The target was Cmr5, a CRISPR type III-B/RAMP module-associated protein from Bacillales.

Target sequence: MRSIAHTYAIQALKSIQSVQAEEDENYSKDYGRLCLVFPSMVQVNGLQLTFAFLESKAAQDKHTGSRGISCYKRFIEDLCRTIEFPYQTIKDFPAEISECMNLTRKSISASVWFKRYAEAILKVEAINE

Starting minibinder sequence: QTMAYIMIMSFINYYAKNGGDEETFEIAKMLTRQSRAKGNISKREFDELMKEAERVEAIVLSQ

Here is the predicted structure of the unmutated complex.
């Protein structure tokens, strides 16, 4: 039986490794820099606002990589797959506060693994908080 | 300008360019209220964001 933390670590590693294998250096560094700041963005601003912002950045970003999506959108997809959140748009966030808090807890827990692997594998520098 | 202000304004601007519905703009206003309640935006920033969300909503929904 695997713990939830172990499952998140495996899925985050797979996501980071696929970015490294599939994408050019600029895309990989942008994805990695997003991984570094994402946990703190959620802590300060909440999960839904953070997603809203990343979606707006994705719409402006012309660098769509090998999968035809920006690094912002790819990270949202990878994180949502990891925590099993069936996200399509900002409207999919749960209305009930307790469900939203639980989703936020999962997102932070999983995103810490993305951050660790971005530092180790994508060779991005930690940014001052 | 605070980071929360920038994030909400980016969300509003996205739907100004790409279209949205009533629920989209209610989410923008909800996020603005939540950010004010947390102390992440000033009263002035709150008023600006609410005004911009209403302005963009009126334009987008009239089309």
């Amino acid at each position: 039986m695997r713990s939830i933390a172990h499952t998140y670590a495996i899925q985050a590693l797979k996501s980071i490794q696929s970015v490294q294998a599939e994408e050019d250096e600029n895309y990989s560094k942008d994805y990695g820099r997003l991984c570094l700041v994402f946990p703190s963005m959620v802590q300060v601003n909440g999960l839904q606002l953070t997603f809203a912002f990343l979606e707006s950045k994705a719409a402006q970003d012309k660098h769509t990589g090998s999968r035809g999506i920006s690094c912002y959108k790819r990270f949202i997809e990878d994180l949502c797959r990891t925590i099993e959140f069936p996200y399509q748009t900002i409207k999919d966030f749960p209305a009930e506060i307790s469900e939203c808090m639980n989703l936020t807890r999962k997102s932070i827990s999983a995103s810490v693994w993305f951050k660790r692997y971005a530092e180790a594998i994508l060779k991005v520098e930690a940014i001052n908080e | 300008q605070t980071m929360a202000y920038i994030m909400i304004m980016s969300f509003i601007n996205y739907y100004a360019k790409n279209g949205g519905d009533e629920e989209t703009f209610e989410i923008a206003k909800m996020l603005t209220r939540q950010s004010r309640a947390k102390g992440n935006i000033s009263k002035r920033e709150f008023d600006e964001l609410m005004k911009e969300a209403e302005r963009v909503e009126a334009i987008v929904l009239s089309q």

All structures and effects on binding described here were computed rather than measured, and reflect how a structure prediction model judged each interface.

## Round 1: positions 11 and 23

Swapping the binder's Phe11 to Met and Glu23 to Met was predicted to impair binding severely relative to the starting design, which remained the current lead. Phe11, in helix 1, had rested against target Ala52 and Ile90, and Glu23, in helix 2, against target Lys91. The variant could not be placed reliably on the target. A flexible methionine may have filled the hydrophobic site less well than a rigid ring, but either swap could have been responsible.

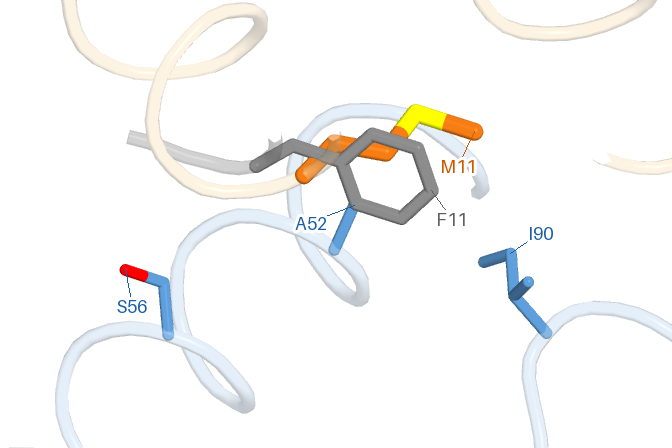
The binder's Phe11 to Met swap, with the old side chain in gray, the new one in orange, and target Ala52, Ser56 and Ile90 in blue. Here and below, any dashes link polar atoms that lie close in one sampled model; the text counts only contacts that most of the models share.

## Round 2: positions 7 and 38

With Met7 changed to Trp and Lys38 to Gly, predicted affinity decreased sharply. Met7 of helix 1 had nestled among target Asn45, Leu49, Thr50 and Phe53, whereas Lys38 of helix 2 only grazed target Val44, Asn45 and Gly46. No dependable complex emerged. Tryptophan was possibly too bulky for the site, and glycine may have loosened its helix.

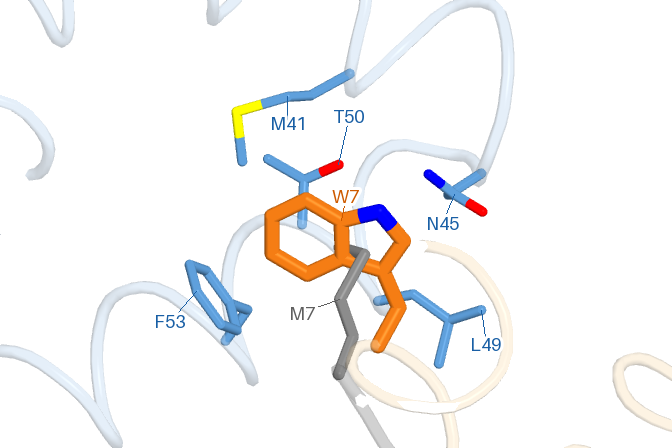
Binder Met7 to Trp, beside target Asn45, Leu49, Thr50 and Phe53.

## Round 3: positions 4 and 11

The pairing of Ala4 to Arg and Phe11 to Leu, both in helix 1, was strongly disfavored by the calculation. Ala4 had lain just within reach of target Asn45 and Leu49, where a long, charged side chain might fit poorly. Leucine also offered less surface than Phe11 for target Ala52 and Ile90. Without a credible binding mode, both explanations remained conjecture.

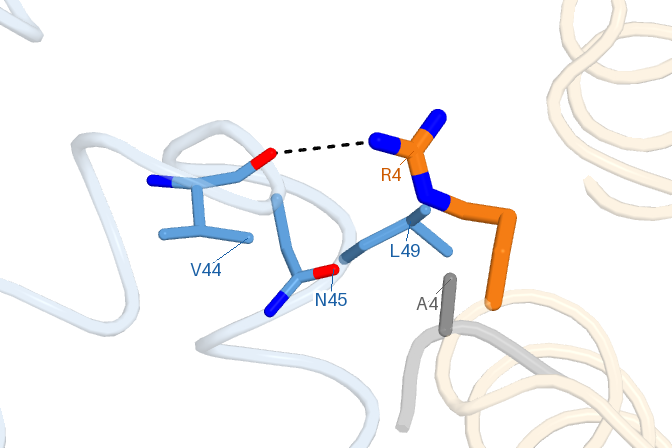
Binder Ala4 to Arg, near target Val44, Asn45 and Leu49.

## Round 4: positions 8 and 23

Changing Ile8 to Lys and Glu23 to Leu was expected to reduce affinity greatly. Ile8 of helix 1 had leaned on target Leu49, and Glu23 on target Lys91, but the variant's placement was uncertain. Putting a charge against a hydrophobic residue and removing an acid beside a basic one were both plausible costs.

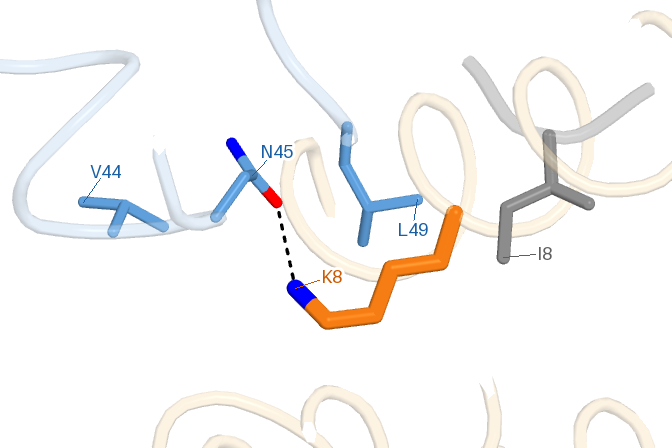
Binder Ile8 to Lys, with target Val44, Asn45 and Leu49.

## Round 5: positions 18 and 32

When Asn18 was swapped to Lys and Thr32 to Ile, predicted affinity increased, and both swaps entered the current lead. Neither position 18 in helix 1 nor position 32 in helix 2 touched the target consistently, before or after. Elsewhere, binder Ser10 gained a hydrogen bond to target Ser56. The benefit was perhaps indirect, since both new residues generally suit a helix better than those they replaced.

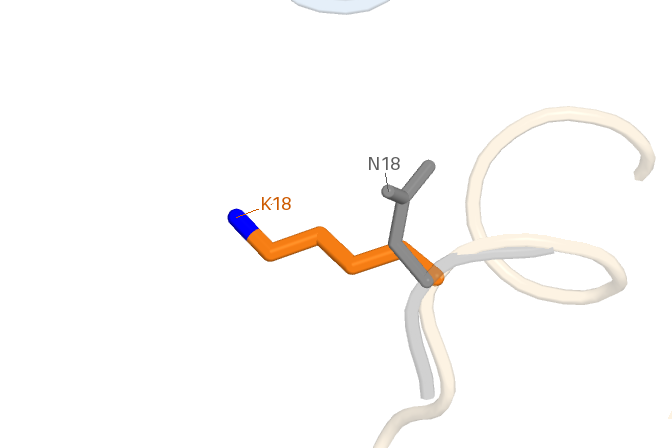
Binder Asn18 to Lys, with no target residue near enough to be drawn.

## Round 6: positions 31 and 38

Leu31 to Gln and Lys38 to Leu, both in helix 2, were together predicted to impair binding substantially. Leu31 had packed against target Gln48 and Leu49. Glutamine kept the latter contact and hydrogen-bonded to the former, while binder Leu38 merely brushed target Val44. The hydrogen bond between binder Ser10 and target Ser56 gave way to one involving the backbone. The new polar contact may have been poor compensation for lost hydrophobic packing.

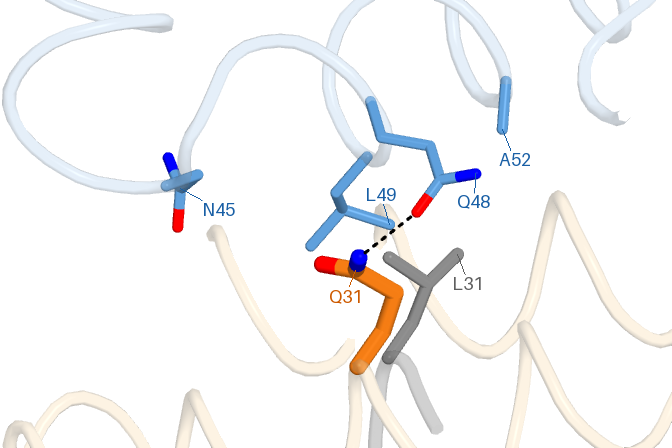
Binder Leu31 to Gln, beside target Asn45, Gln48, Leu49 and Ala52.

## Round 7: positions 11 and 31

Combining Phe11 to Met with Leu31 to Tyr produced a large decrease in predicted affinity. The original pair had covered target Gln48, Leu49, Ala52 and Ile90, and the variant found no well-defined position on this surface. Losing a ring on one helix while adding a bulky one to the other may have spoiled their joint fit.

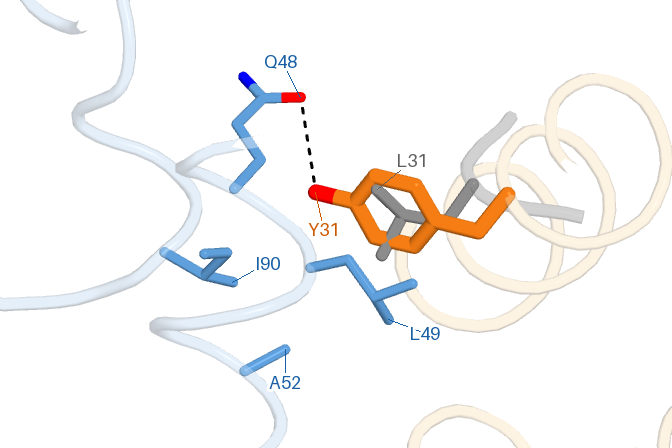
Binder Leu31 to Tyr, near target Gln48, Leu49, Ala52 and Ile90.

## Round 8: positions 3 and 14

The helix 1 swaps Met3 to Gln and Tyr14 to Lys were expected to enhance affinity greatly, and the variant became the current lead. Position 3 traded packing against target Phe53 for a hydrogen bond to target Asn45, an amide well matched to glutamine. Tyr14 had lain against target Ser56 and Ala59, whereas Lys14 reached target Gln60.

Neighboring binder residues also became engaged: Tyr15 settled onto target Glu55 and Ser56, and Lys18 hydrogen-bonded to the backbone of target Ala59. Removing the ring at position 14 may have let this end of the helix sit more snugly, although the two swaps were not tested separately.

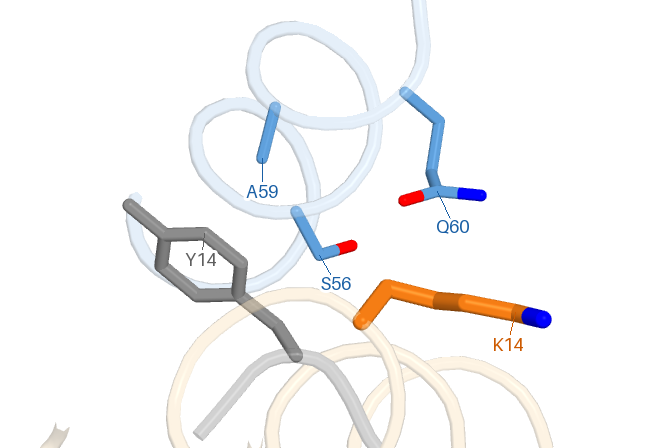
Binder Tyr14 to Lys, with target Ser56, Ala59 and Gln60.

## Round 9: positions 3 and 18

Reverting Gln3 to Met and Lys18 to Asn was heavily disfavored by the calculation. Met3 returned to target Phe53 in place of the hydrogen bond to target Asn45, and the shorter Asn18 hardly reached target Ala59. Binder Lys14 shifted from target Gln60 to Ala59, and binder Tyr15 lost its packing. Lys14 alone was therefore apparently insufficient to hold the arrangement seen in round 8.

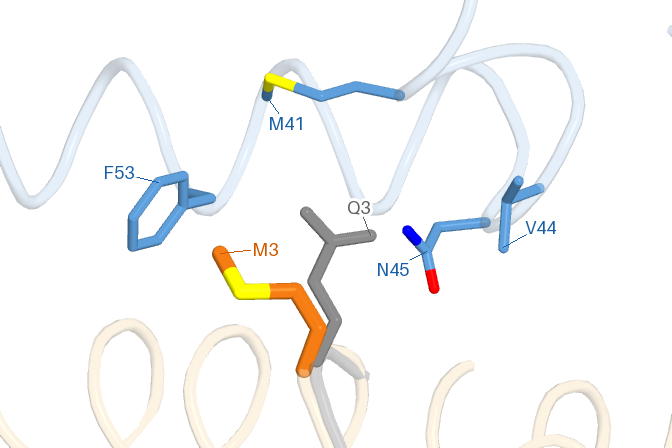
Binder Gln3 to Met, near target Met41, Val44, Asn45 and Phe53.

## Round 10: positions 14 and 23

After Lys14 was changed to Ala and Glu23 to Asp, predicted affinity was essentially unchanged, and the current lead was retained. Ala14 still met target Gln60 and also touched target Ser56, while Asp23 stayed against target Lys91. Unless the swaps offset each other, position 14 needed neither length nor positive charge, and a shorter acid sufficed at position 23.

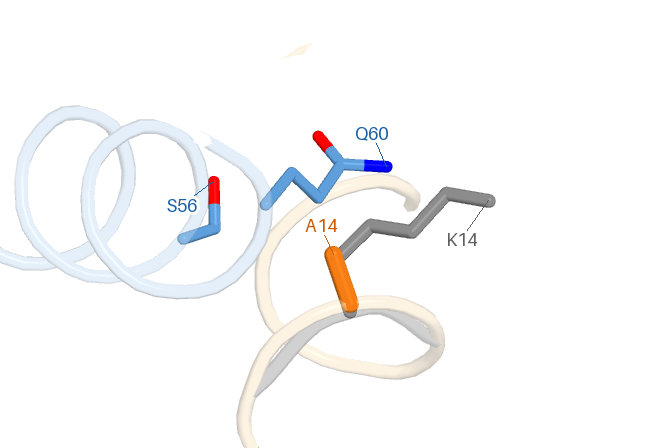
Binder Lys14 to Ala, beside target Ser56 and Gln60.

## Round 11: positions 15 and 31

Tyr15 to Asn, together with Leu31 to Trp, was predicted to impair binding severely. Tyr15 had covered target Glu55 and Ser56, and Leu31 had adjoined target Gln48 and Leu49. The modelled complex was too uncertain to reveal new contacts. Asparagine was perhaps too small to replace the ring, and tryptophan too large for the space leucine had occupied.

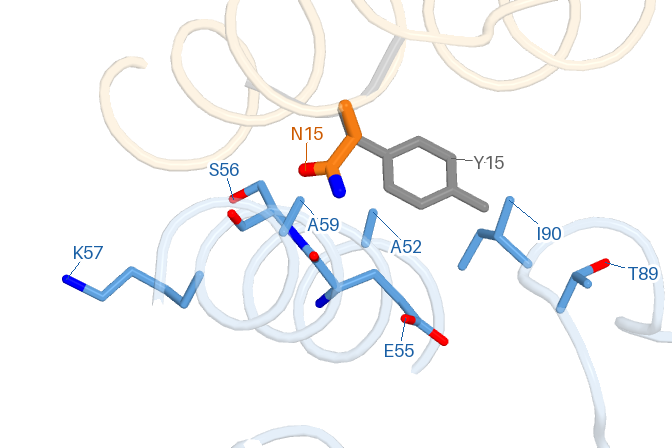
Binder Tyr15 to Asn, laid onto the earlier design's pose, near target Glu55, Ser56 and Ala59.

## Round 12: positions 3 and 14

Swapping Gln3 to His and Lys14 to Leu was expected to reduce affinity. His3 lost the hydrogen bond to target Asn45 and found no lasting partner. Leu14 moved from target Gln60 onto Glu55 and Ser56, while binder Tyr15 lost those same partners and binder Ser10 lost its hydrogen bond. Leucine, like the original tyrosine, may have competed with Tyr15 for space that lysine and alanine left available.

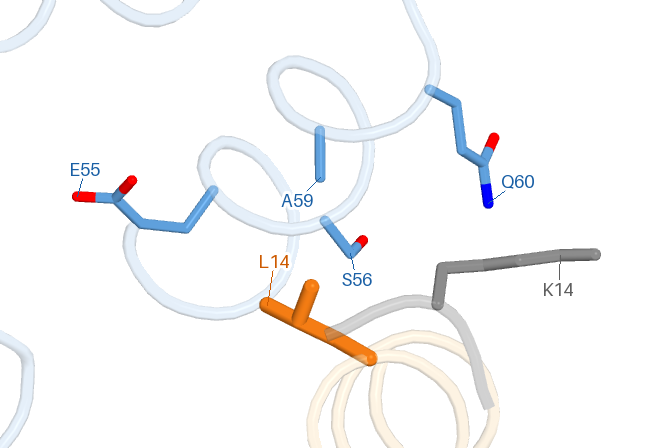
Binder Lys14 to Leu, with target Glu55, Ser56, Ala59 and Gln60.

## Round 13: positions 11 and 30

With Phe11 changed to Leu and Met30 to Gln, predicted affinity decreased. Leu11 kept contact with target Ala52 but no longer reached target Ile90, and position 30 in helix 2 lost its faint contact with target Gln48. Binder Tyr15 also disengaged, and Lys14 slid from target Gln60 to Ala59. Leucine thus seemed too short to span the site, though a contribution from Gln30 could not be excluded.

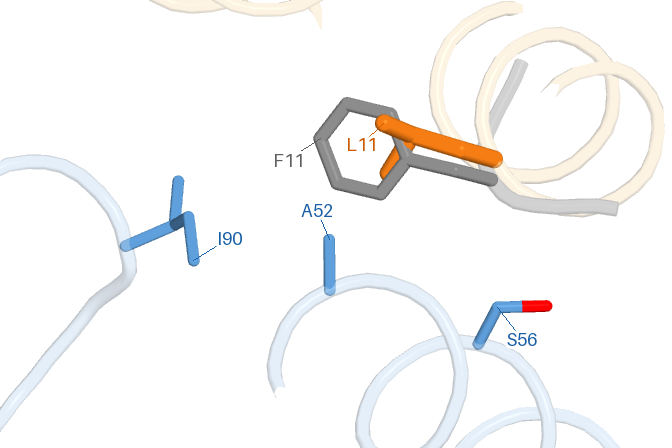
Binder Phe11 to Leu, beside target Ala52, Ser56 and Ile90.

## Round 14: positions 11 and 27

Phe11 to Tyr, paired with Ile27 to Asp, was strongly disfavored by the calculation. Tyr11 preserved the contacts with target Ala52 and Ile90. In helix 2, Asp27 stayed against target Ile90 and Lys91 and added a salt bridge to the latter. However, binder Lys14 and Tyr15 lost their packing. Partly burying a carboxylate beside target Ile90 may have cost more than the salt bridge returned, and the tyrosine hydroxyl may have added to the penalty.

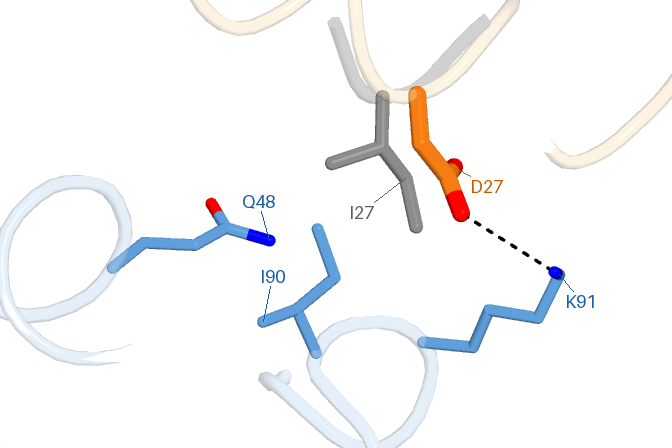
Binder Ile27 to Asp, near target Gln48, Ile90 and Lys91.

## Round 15: positions 11 and 38

Changing Phe11 to Tyr and Lys38 to Ser brought a steep decrease in predicted affinity. This time Tyr11 touched target Ala52 but not Ile90. Ser38 gave up lysine's glancing contacts with target Asn45 and Gly46, and binder Asn40, in a loop, lost its hydrogen bond to the backbone of target Val44. Together with round 14, this suggested that a hydroxyl suited the nonpolar site poorly, although Tyr11 was never tested alone.

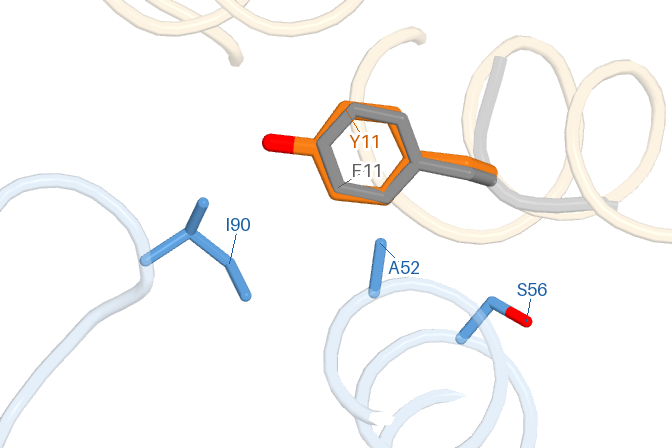
Binder Phe11 to Tyr, with target Ala52, Ser56 and Ile90.

## Round 16: positions 18 and 23

The swaps Lys18 to His and Glu23 to Asp were predicted to impair binding. His18 only skimmed target Ala59, without the backbone hydrogen bond, whereas Asp23 remained against target Lys91. Binder Lys14 again moved from target Gln60 to Ala59, and binder Tyr15 lost its packing. Because Asp23 had appeared tolerable in round 10, the loss of lysine's long, flexible donor was the likelier cause.

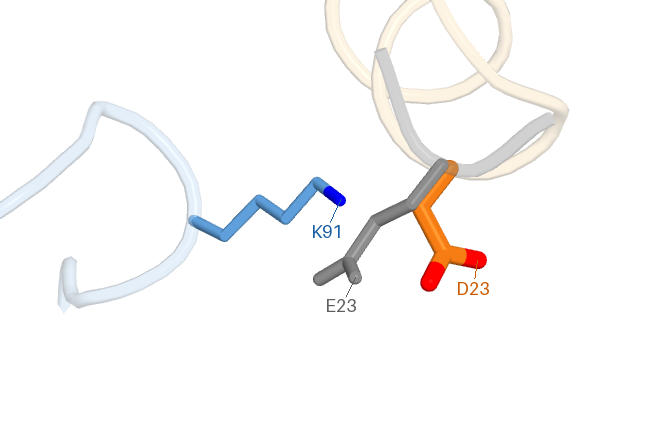
Binder Glu23 to Asp, beside target Lys91.

## The resulting design

The best design overall came from round 8, and its predicted affinity was far above that of the start. It carried Met3 to Gln, Tyr14 to Lys, Asn18 to Lys and Thr32 to Ile.

Final sequence: QTQAYIMIMSFINKYAKKGGDEETFEIAKMLIRQSRAKGNISKREFDELMKEAERVEAIVLSQ

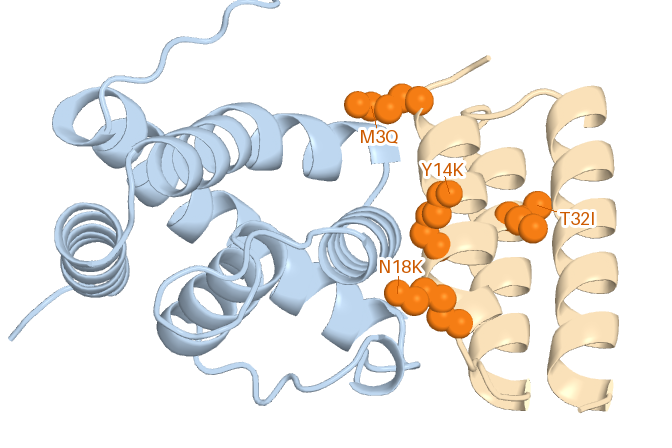
The whole final complex, with the target in pale blue, the binder in pale orange, and side chains that differ from the start as orange spheres.

The predictions favored a hydrophobic center in which binder Met7, Ile8, Phe11, Ile27 and Leu31 covered target Leu49, Ala52, Phe53 and Ile90. Every variant that altered this group was disfavored, although each carried two swaps. The changes to avoid appeared to be charge at positions 8 and 27, large rings at 7 and 31, a polar amide at 31, and smaller or hydroxylated replacements for Phe11.

Around that center, the calculations favored polar partners: Gln3 for target Asn45, Ser10 for target Ser56, and Lys18 and Asn40 for the target backbone at Ala59 and Val44, respectively. Target Lys91 was met by acidic binder residues, with Asp21 forming a salt bridge and either Glu or Asp fitting at position 23. The preferred designs also laid the ring of Tyr15 across target Glu55 and Ser56, with a slender or small neighbor such as Lys or Ala at position 14 that seemed to leave it room.